# Editing a nanobody against a Bacillaceae glutamate ligase domain-containing protein

The surface this nanobody covered combined an aromatic patch, formed by a strand tyrosine and a helix phenylalanine, with loops offering acidic side chains and exposed backbone. It belongs to a glutamate ligase domain-containing protein from Bacillaceae. All structures and binding effects here are model predictions, so experiments might disagree.

Target sequence: MFKHGAGANQVIHVFGFRGSRDPSKRKAMMDKSAKVSDYYILTLDDLNNSTMSEMEETLNEFHQNYGKGEVIYDRTKAIERAIEFAEDGDWVVITGKGHESYKEEFELGTSNDLETVKLLRDRVREVSRTS

Starting nanobody: QVQLQESGGGLVQAGGSLRLSCAASGRTDSLALVGWFRQAPGKEREFVATVRLRRGGTVYADFVKGRFTLSRDNAKNMVYLQMNSLKPEDTAVYYCGAAENGGNPFDVERYDYWGQGTQVTVSS

Predicted structure:
Amino acid sequence: MFKHGAGANQVIHVFGFRGSRDPSKRKAMMDKSAKVSDYYILTLDDLNNSTMSEMEETLNEFHQNYGKGEVIYDRTKAIERAIEFAEDGDWVVITGKGHESYKEEFELGTSNDLETVKLLRDRVREVSRTS
Amino acid sequence: QVQLQESGGGLVQAGGSLRLSCAASGRTDSLALVGWFRQAPGKEREFVATVRLRRGGTVYADFVKGRFTLSRDNAKNMVYLQMNSLKPEDTAVYYCGAAENGGNPFDVERYDYWGQGTQVTVSS
């Protein structure tokens, strides 16, 4: 019988690249993520002067080169995936925006990463009550 | 120790389906991950899909694109890979792997135990 494994901790890293920022830093961000995390979810950050299509292509190119994670363009869906995949003892690390408001409109309708996490944790509590 | 045995491989025409099974025995309550890798001739073993055993969360390689589904039967120590819409490029030996510690599910070196492999051949 499969039972709970002990000590199965992962670091899940959610991040993206800001458009019009120095592209040479993107490889360094990926290399650091690969060293400190077990699983990445690449997502959108601020587009600034880049188009949506350009940034999506950039995320896909880096993902193909590193190949140890996922790409989910909608930032709120990326955070949702990370939280759903996480188990007790895991770390979900979300970087790039800190407290900043989103410049793009995302599916969950929240304004920043903290609001997104709070919304998702409230939904988990509601699901537990309905059983 | 943990022993893994794959079954369900075979020859199928493009567009067809196969269901692979991985039977685990031994000290299976110590496992954190069970997953599938594949190896085509002349290529390295590549990640296909893994399930995290505590909560059942799954992760898939990009090339799967919704065609393969992992499932499990905890009471029977079974993990299944349902493979639909098979393509000739899916031809490979498929291996079940298991890990006692979590970590990066894509990294073949995280997996402590392996089965013997089962051949899947997809003809055009």

Numbering is sequential along each chain, with no antibody scheme. At the start, the binder's CDR2 met target Glu87, Asp88 and Asp90, while CDR3 rested against target Tyr39. Each variant was built on and compared with the best design so far, called the reference.

## Ala99→Gly + Pro105→Ile

The binder bearing Ala99→Gly + Pro105→Ile in CDR3 was predicted to engage the target more tightly than the starting design. Position 99 made no lasting contact either way, and Ile105 lay against target Tyr39 as proline had. Binder Asp107 gained a salt bridge to target Lys68. Both edits may have loosened the loop enough to settle better, and both were carried forward.

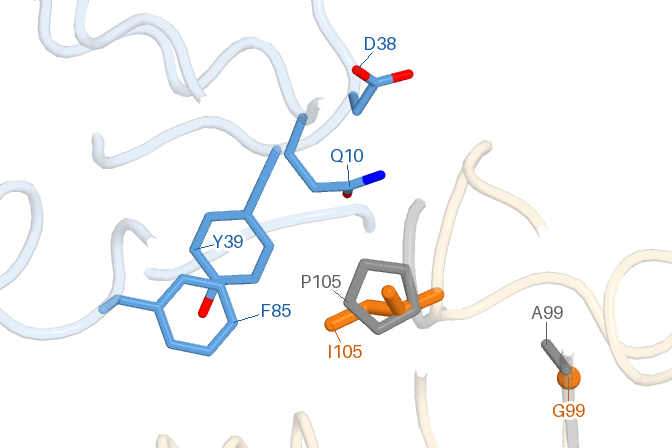
Pro105→Ile and Ala99→Gly, with old side chains gray, new ones orange, and target Gln10, Asp38, Tyr39 and Phe85 blue. The close-ups each come from a single predicted structure, whose polar contacts are dashed; the description keeps to bonds found in a majority of the models.

## Ala32→Phe + Asn104→Ser

Predicted binding after Ala32→Phe + Asn104→Ser was about the same. Phe32 in CDR1 reached target Ala8, while Ser104 in CDR3 gave up asparagine's hydrogen bond to the target Asp38 backbone and its packing against target Lys68. Gain and loss may have cancelled, and the reference stood.

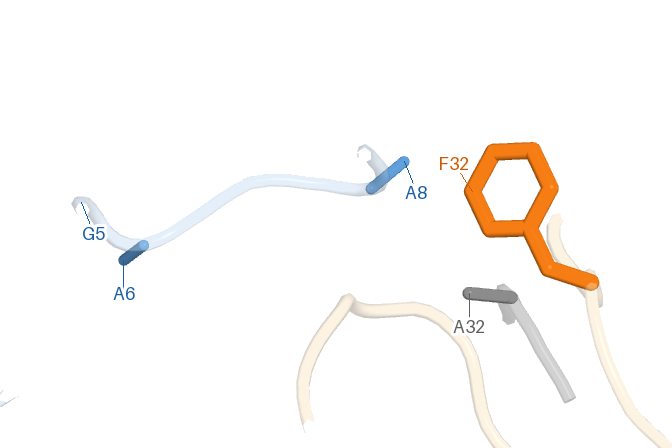
Ala32→Phe with target Gly5, Ala6 and Ala8.

## Ser30→Asn + Arg55→Trp

For Ser30→Asn + Arg55→Trp, the prediction was sharply reduced binding, with no reliable placement on the target. Ser30 in CDR1 had only grazed target Ala6, but Arg55 in CDR2 had hydrogen-bonded with target Ala86 and Glu87. Replacing a flexible cation with a bulky ring beside that acidic loop was the likelier cause.

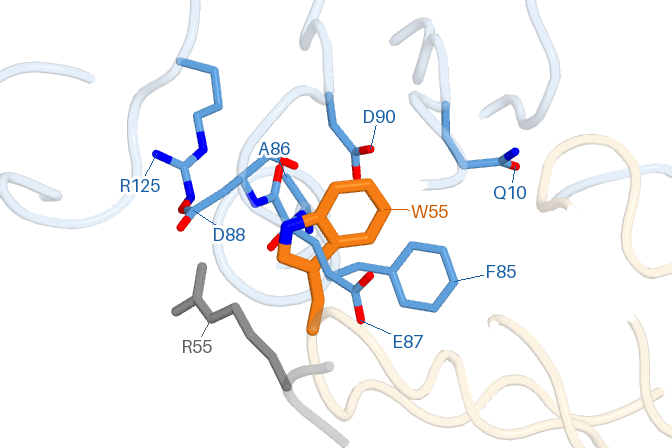
Arg55→Trp laid onto the reference pose, with target Ala86, Glu87 and Asp88.

## Gly56→Leu + Ile105→Phe

With Gly56→Leu + Ile105→Phe, the binder was expected to hold far less tightly than the reference, and no trustworthy complex emerged. Gly56 in CDR2 had brushed target Glu87, and Ile105 had rested on target Tyr39. Both edits added bulk, so either could have crowded the interface.

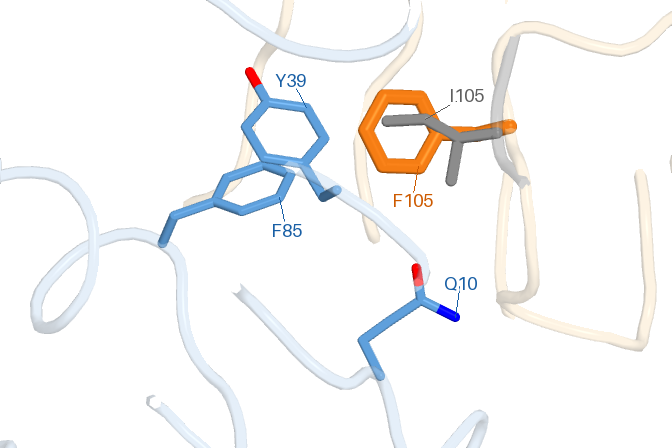
Ile105→Phe laid onto the reference pose, with target Gln10, Tyr39 and Phe85.

## Glu100→Pro + Asn104→Ser

Modelled binding after Glu100→Pro + Asn104→Ser was stronger, making this CDR3 variant the reference. The binder shifted, and position 100 went from skimming target Ala6 to skimming target Gly5 and Gly7. Ser104 again lost the hydrogen bond to target Asp38. Proline may have stiffened the loop usefully, but the contacts did not explain the gain.

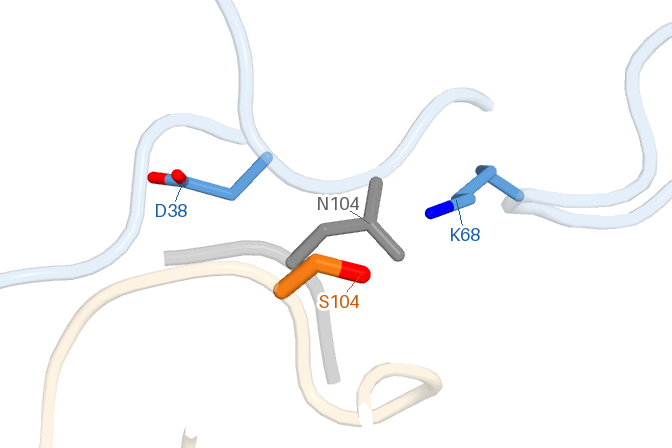
Asn104→Ser with target Asp38 and Lys68.

## Leu53→Phe + Asn101→Asp

The predicted call on Leu53→Phe + Asn101→Asp was reduced binding. Position 53 in CDR2 stayed at the fringe of target Glu87. In CDR3, Asp101 gained a hydrogen bond to target Gln10 but put negative charge near target Glu87 and Asp90, and binder Gly102 lost its backbone bond to target Ala8. Those costs plausibly outweighed the new bond.

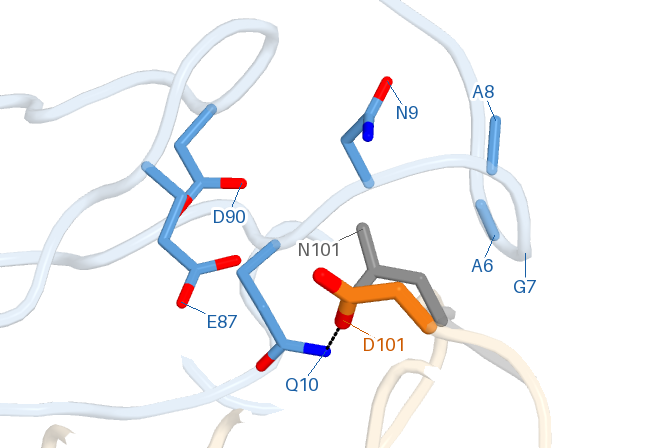
Asn101→Asp with target Ala8, Gln10, Glu87 and Asp90.

## Arg54→Trp + Asn101→Gly

The variant carrying Arg54→Trp + Asn101→Gly was computed to bind far less tightly, and its position was uncertain. Arg54 in CDR2 had formed a salt bridge with target Asp88, which tryptophan cannot do. Asn101 had made only light contacts, though glycine there might have left CDR3 too floppy.

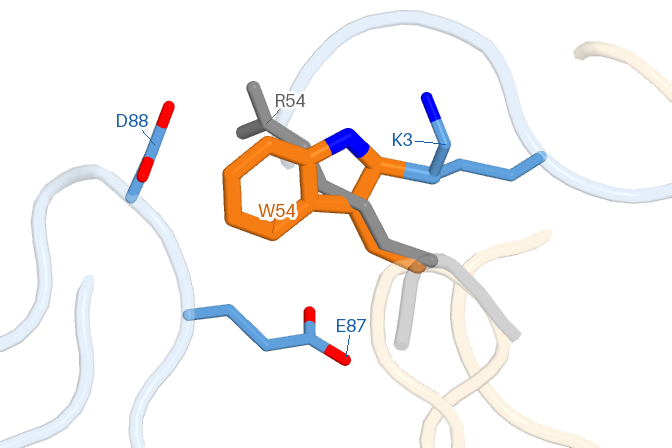
Arg54→Trp with target Lys3, Glu87 and Asp88.

## Thr58→Gly + Phe106→Asp

Predicted binding after Thr58→Gly + Phe106→Asp was much weaker, without a dependable pose. Thr58 in CDR2 had bonded to target Arg81 through its backbone, which glycine retains. Phe106 in CDR3 had nestled against target Tyr39, Lys68 and Gly69, so trading its ring for a small acid seemed the more damaging edit.

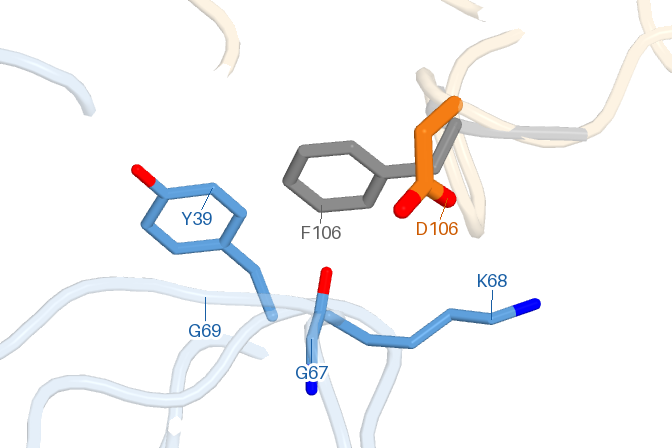
Phe106→Asp laid onto the reference pose, with target Tyr39, Lys68 and Gly69.

## Asn101→Tyr + Gly103→Ser

Asn101→Tyr + Gly103→Ser was predicted to reduce binding. Tyr101 found no firm contact, and Ser103 kept glycine's backbone bond to target Gln10. As the binder shifted, its Ile105 traded target Tyr39 for Phe85, and its Gly102 lost the bond to target Ala8. The larger side chains may have displaced CDR3.

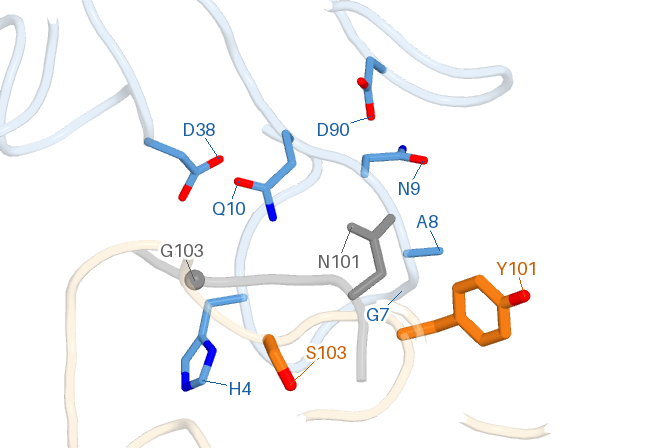
Asn101→Tyr and Gly103→Ser with target Gly7, Ala8 and Gln10.

## Val59→Gly + Ser104→Gly

The binder bearing Val59→Gly + Ser104→Gly was modelled as engaging less tightly than the reference. Val59 in CDR2 had covered target Tyr39 and Phe85, and glycine lost that packing. Position 104 remained peripheral, but binder Gly102 and Gly103 lost their backbone bonds to the target. Less hydrophobic burial and a looser CDR3 could both have contributed.

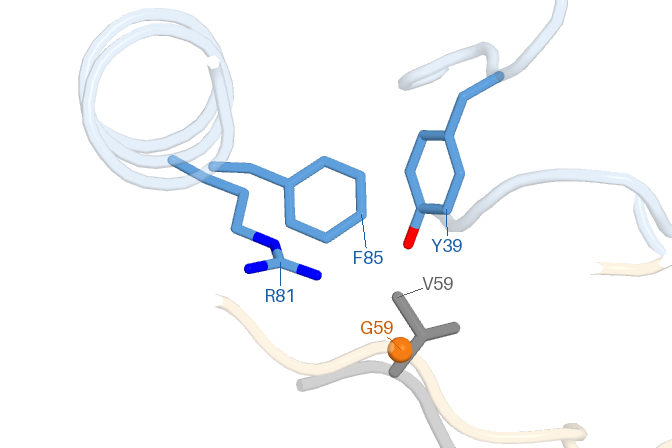
Val59→Gly with target Tyr39, Arg81 and Phe85.

## Ser104→Tyr + Phe106→Tyr

Computed binding after Ser104→Tyr + Phe106→Tyr was far weaker, with no convincing placement. Ser104 had only brushed target Asp38 and Lys68, and a ring may not have fitted there. Alternatively, the added hydroxyl at 106 may have been unwelcome where phenylalanine had met target Tyr39 and Gly69.

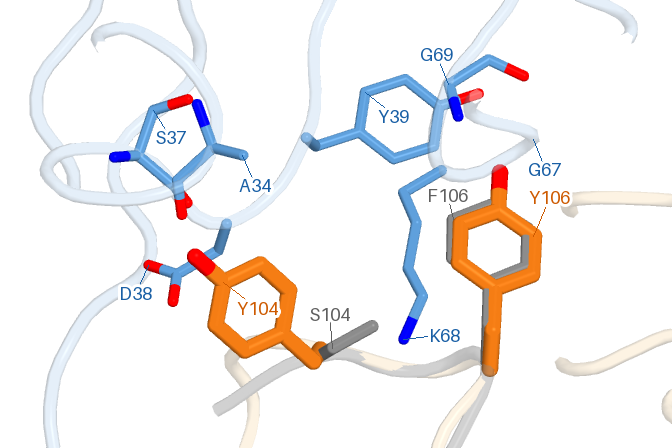
Phe106→Tyr and Ser104→Tyr laid onto the reference pose, with target Asp38, Tyr39 and Lys68.

## Ser30→Ile + Ala32→Phe

For Ser30→Ile + Ala32→Phe, the prediction was essentially unchanged binding, so the reference stayed. Neither CDR1 position had held a stable contact, and afterwards Phe32 merely grazed target His4. The added hydrophobic surface apparently had little to bury against.

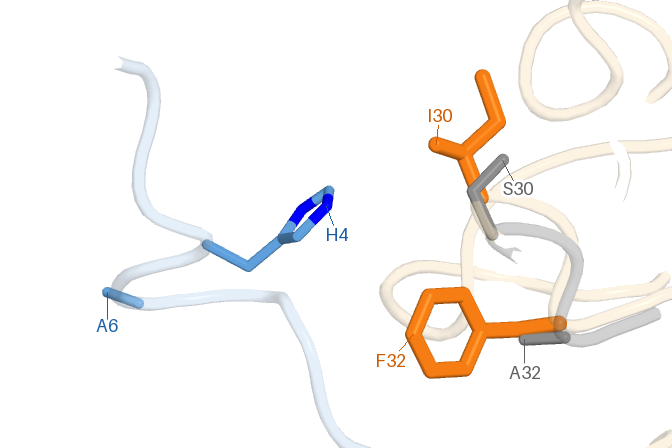
Ala32→Phe and Ser30→Ile with target His4 and Ala6.

## Pro100→Phe + Phe106→Arg

With Pro100→Phe + Phe106→Arg, the binder was predicted to hold much less tightly and could not be placed reliably. Pro100 had lightly touched target Gly5 and Gly7, where a ring might crowd. Arginine at 106 would replace aromatic packing with positive charge beside target Lys68, probably a poor match.

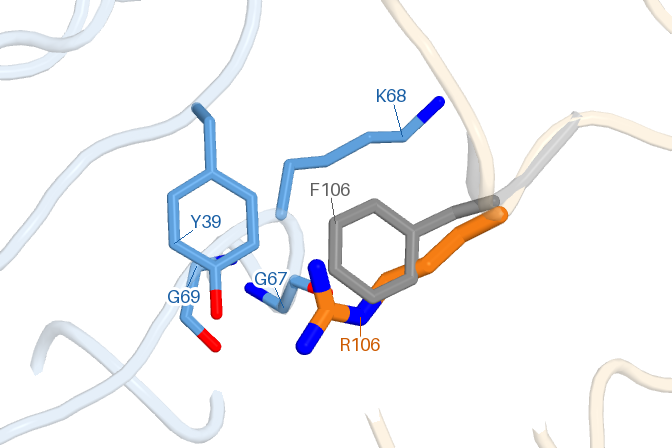
Phe106→Arg laid onto the reference pose, with target Tyr39, Lys68 and Gly69.

## Arg52→Ile + Leu53→Met

Expected binding after Arg52→Ile + Leu53→Met in CDR2 was far weaker, leaving the pose unresolved. Arg52 had formed salt bridges with target Glu87 and Asp90 and a hydrogen bond to the target Phe85 backbone. Isoleucine's side chain can do neither, which probably mattered more than altering the marginal Leu53.

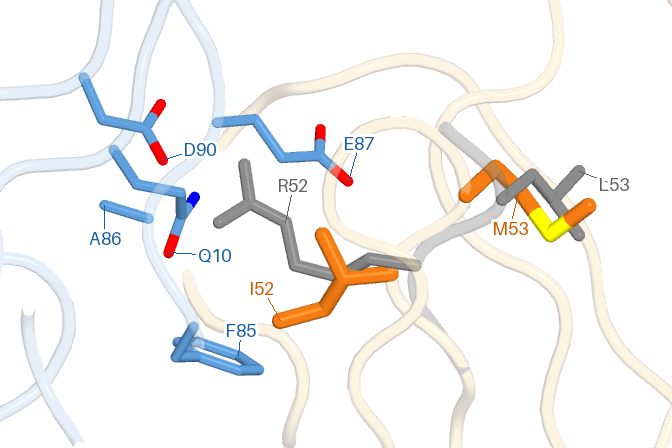
Arg52→Ile and Leu53→Met laid onto the reference pose, with target Phe85, Glu87 and Asp90.

## Ala32→Gly + Pro100→Glu

Ala32→Gly + Pro100→Glu was predicted to do little to binding, and was not kept. Position 32 stayed clear of the target, and the restored Glu100 lost proline's faint contacts. This suggested that proline was not essential to the earlier gain, although Gly32 could have masked a loss.

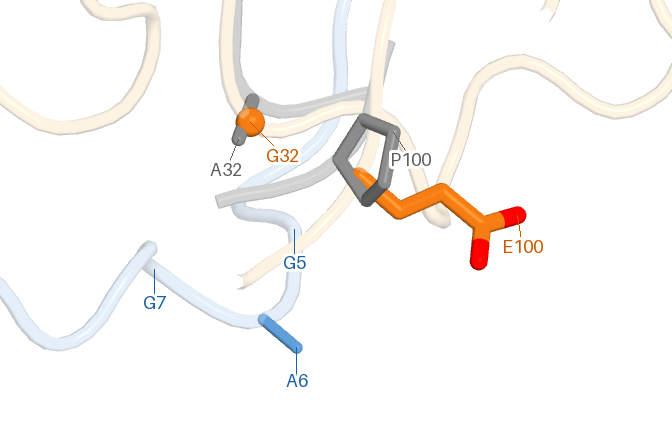
Pro100→Glu and Ala32→Gly with target Gly5, Ala6 and Gly7.

## Leu33→Ala + Leu53→Phe

The variant bearing Leu33→Ala + Leu53→Phe was predicted to engage more tightly, and became the reference. Position 33 in CDR1 stayed off the target, and 53 still only grazed target Glu87. Elsewhere, binder Val59 gained packing against target Glu70, binder Pro100 settled on target Ala8, and binder Gly102 moved its backbone bond from target Ala8 to Gly7. The benefit looked indirect, perhaps from repacking within the binder.

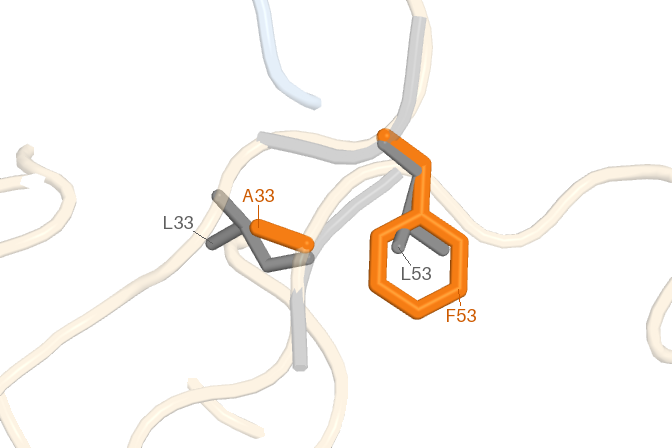
Leu53→Phe and Leu33→Ala, with no target residue close enough to draw.

## Pro100→Ala + Ile105→Val

Modelled binding after Pro100→Ala + Ile105→Val was much weaker. Val105 kept the backbone bond to target Gln10 but lost isoleucine's packing against target Gln10, Tyr39 and Phe85. Ala100 only brushed target Ala8, where proline had sat firmly. The smaller side chains seemingly fell short of the surface, though their effects could not be separated.

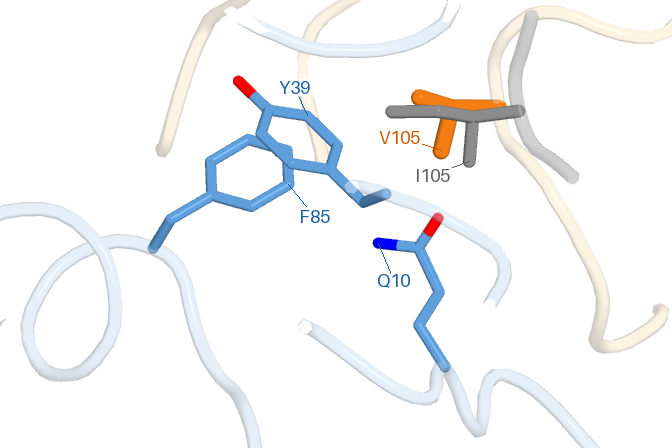
Ile105→Val with target Gln10, Tyr39 and Phe85.

## Arg55→Asp + Gly102→Lys

The predicted call on Arg55→Asp + Gly102→Lys was greatly reduced binding, with no credible pose. Arg55 had donated hydrogen bonds to the backbone of target Ile83 and Ala86. Aspartate cannot replace those and might repel target Glu87, while lysine may have disrupted the close approach of binder Gly102 to target Gly7.

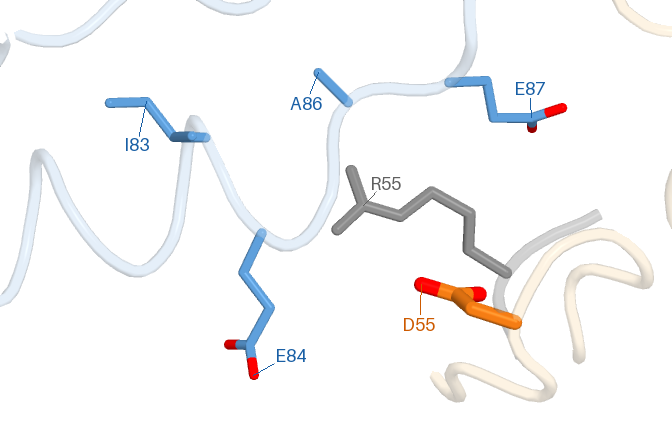
Arg55→Asp with target Ile83, Glu84, Ala86 and Glu87.

## The resulting design and what this target wants

The best design carried Leu33→Ala + Leu53→Phe + Ala99→Gly + Glu100→Pro + Asn104→Ser + Pro105→Ile and was predicted to bind far better than the start.

Its sequence: QVQLQESGGGLVQAGGSLRLSCAASGRTDSLAAVGWFRQAPGKEREFVATVRFRRGGTVYADFVKGRFTLSRDNAKNMVYLQMNSLKPEDTAVYYCGAGPNGGSIFDVERYDYWGQGTQVTVSS

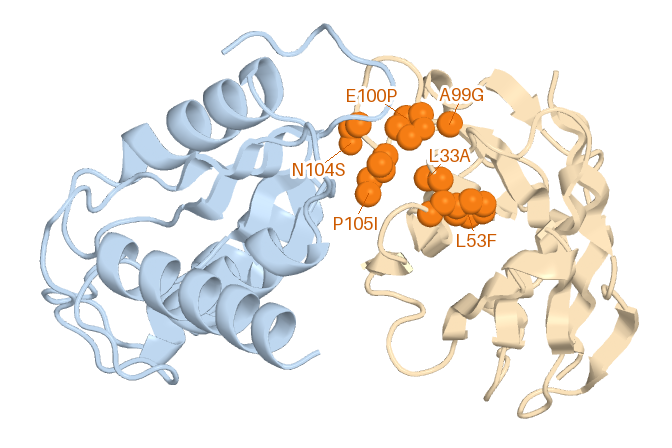
The whole final complex, with the target pale blue, the binder pale orange and side chains that differ from the start as orange spheres.

Because edits came in pairs, preferences at single positions remain inferences. The predictions favored arginines at binder positions 52, 54 and 55, facing the acidic loop around target Glu87. Over target Tyr39 and Phe85 and their neighbors, they favored closely fitted hydrophobic side chains: binder Val59, Ile105 and Phe106. Small residues at binder positions 102 to 104 appeared to allow hydrogen bonding with target Gly7, Gln10 and Asp38, and pairing binder Ala33 with Phe53 seemed to help indirectly.

The predictions argued against acids at binder positions 55 and 101, bulky residues in the glycine-rich stretch of CDR3, resizing Ile105 and replacing Phe106. Extra hydrophobic bulk at binder positions 30 and 32 brought no predicted benefit.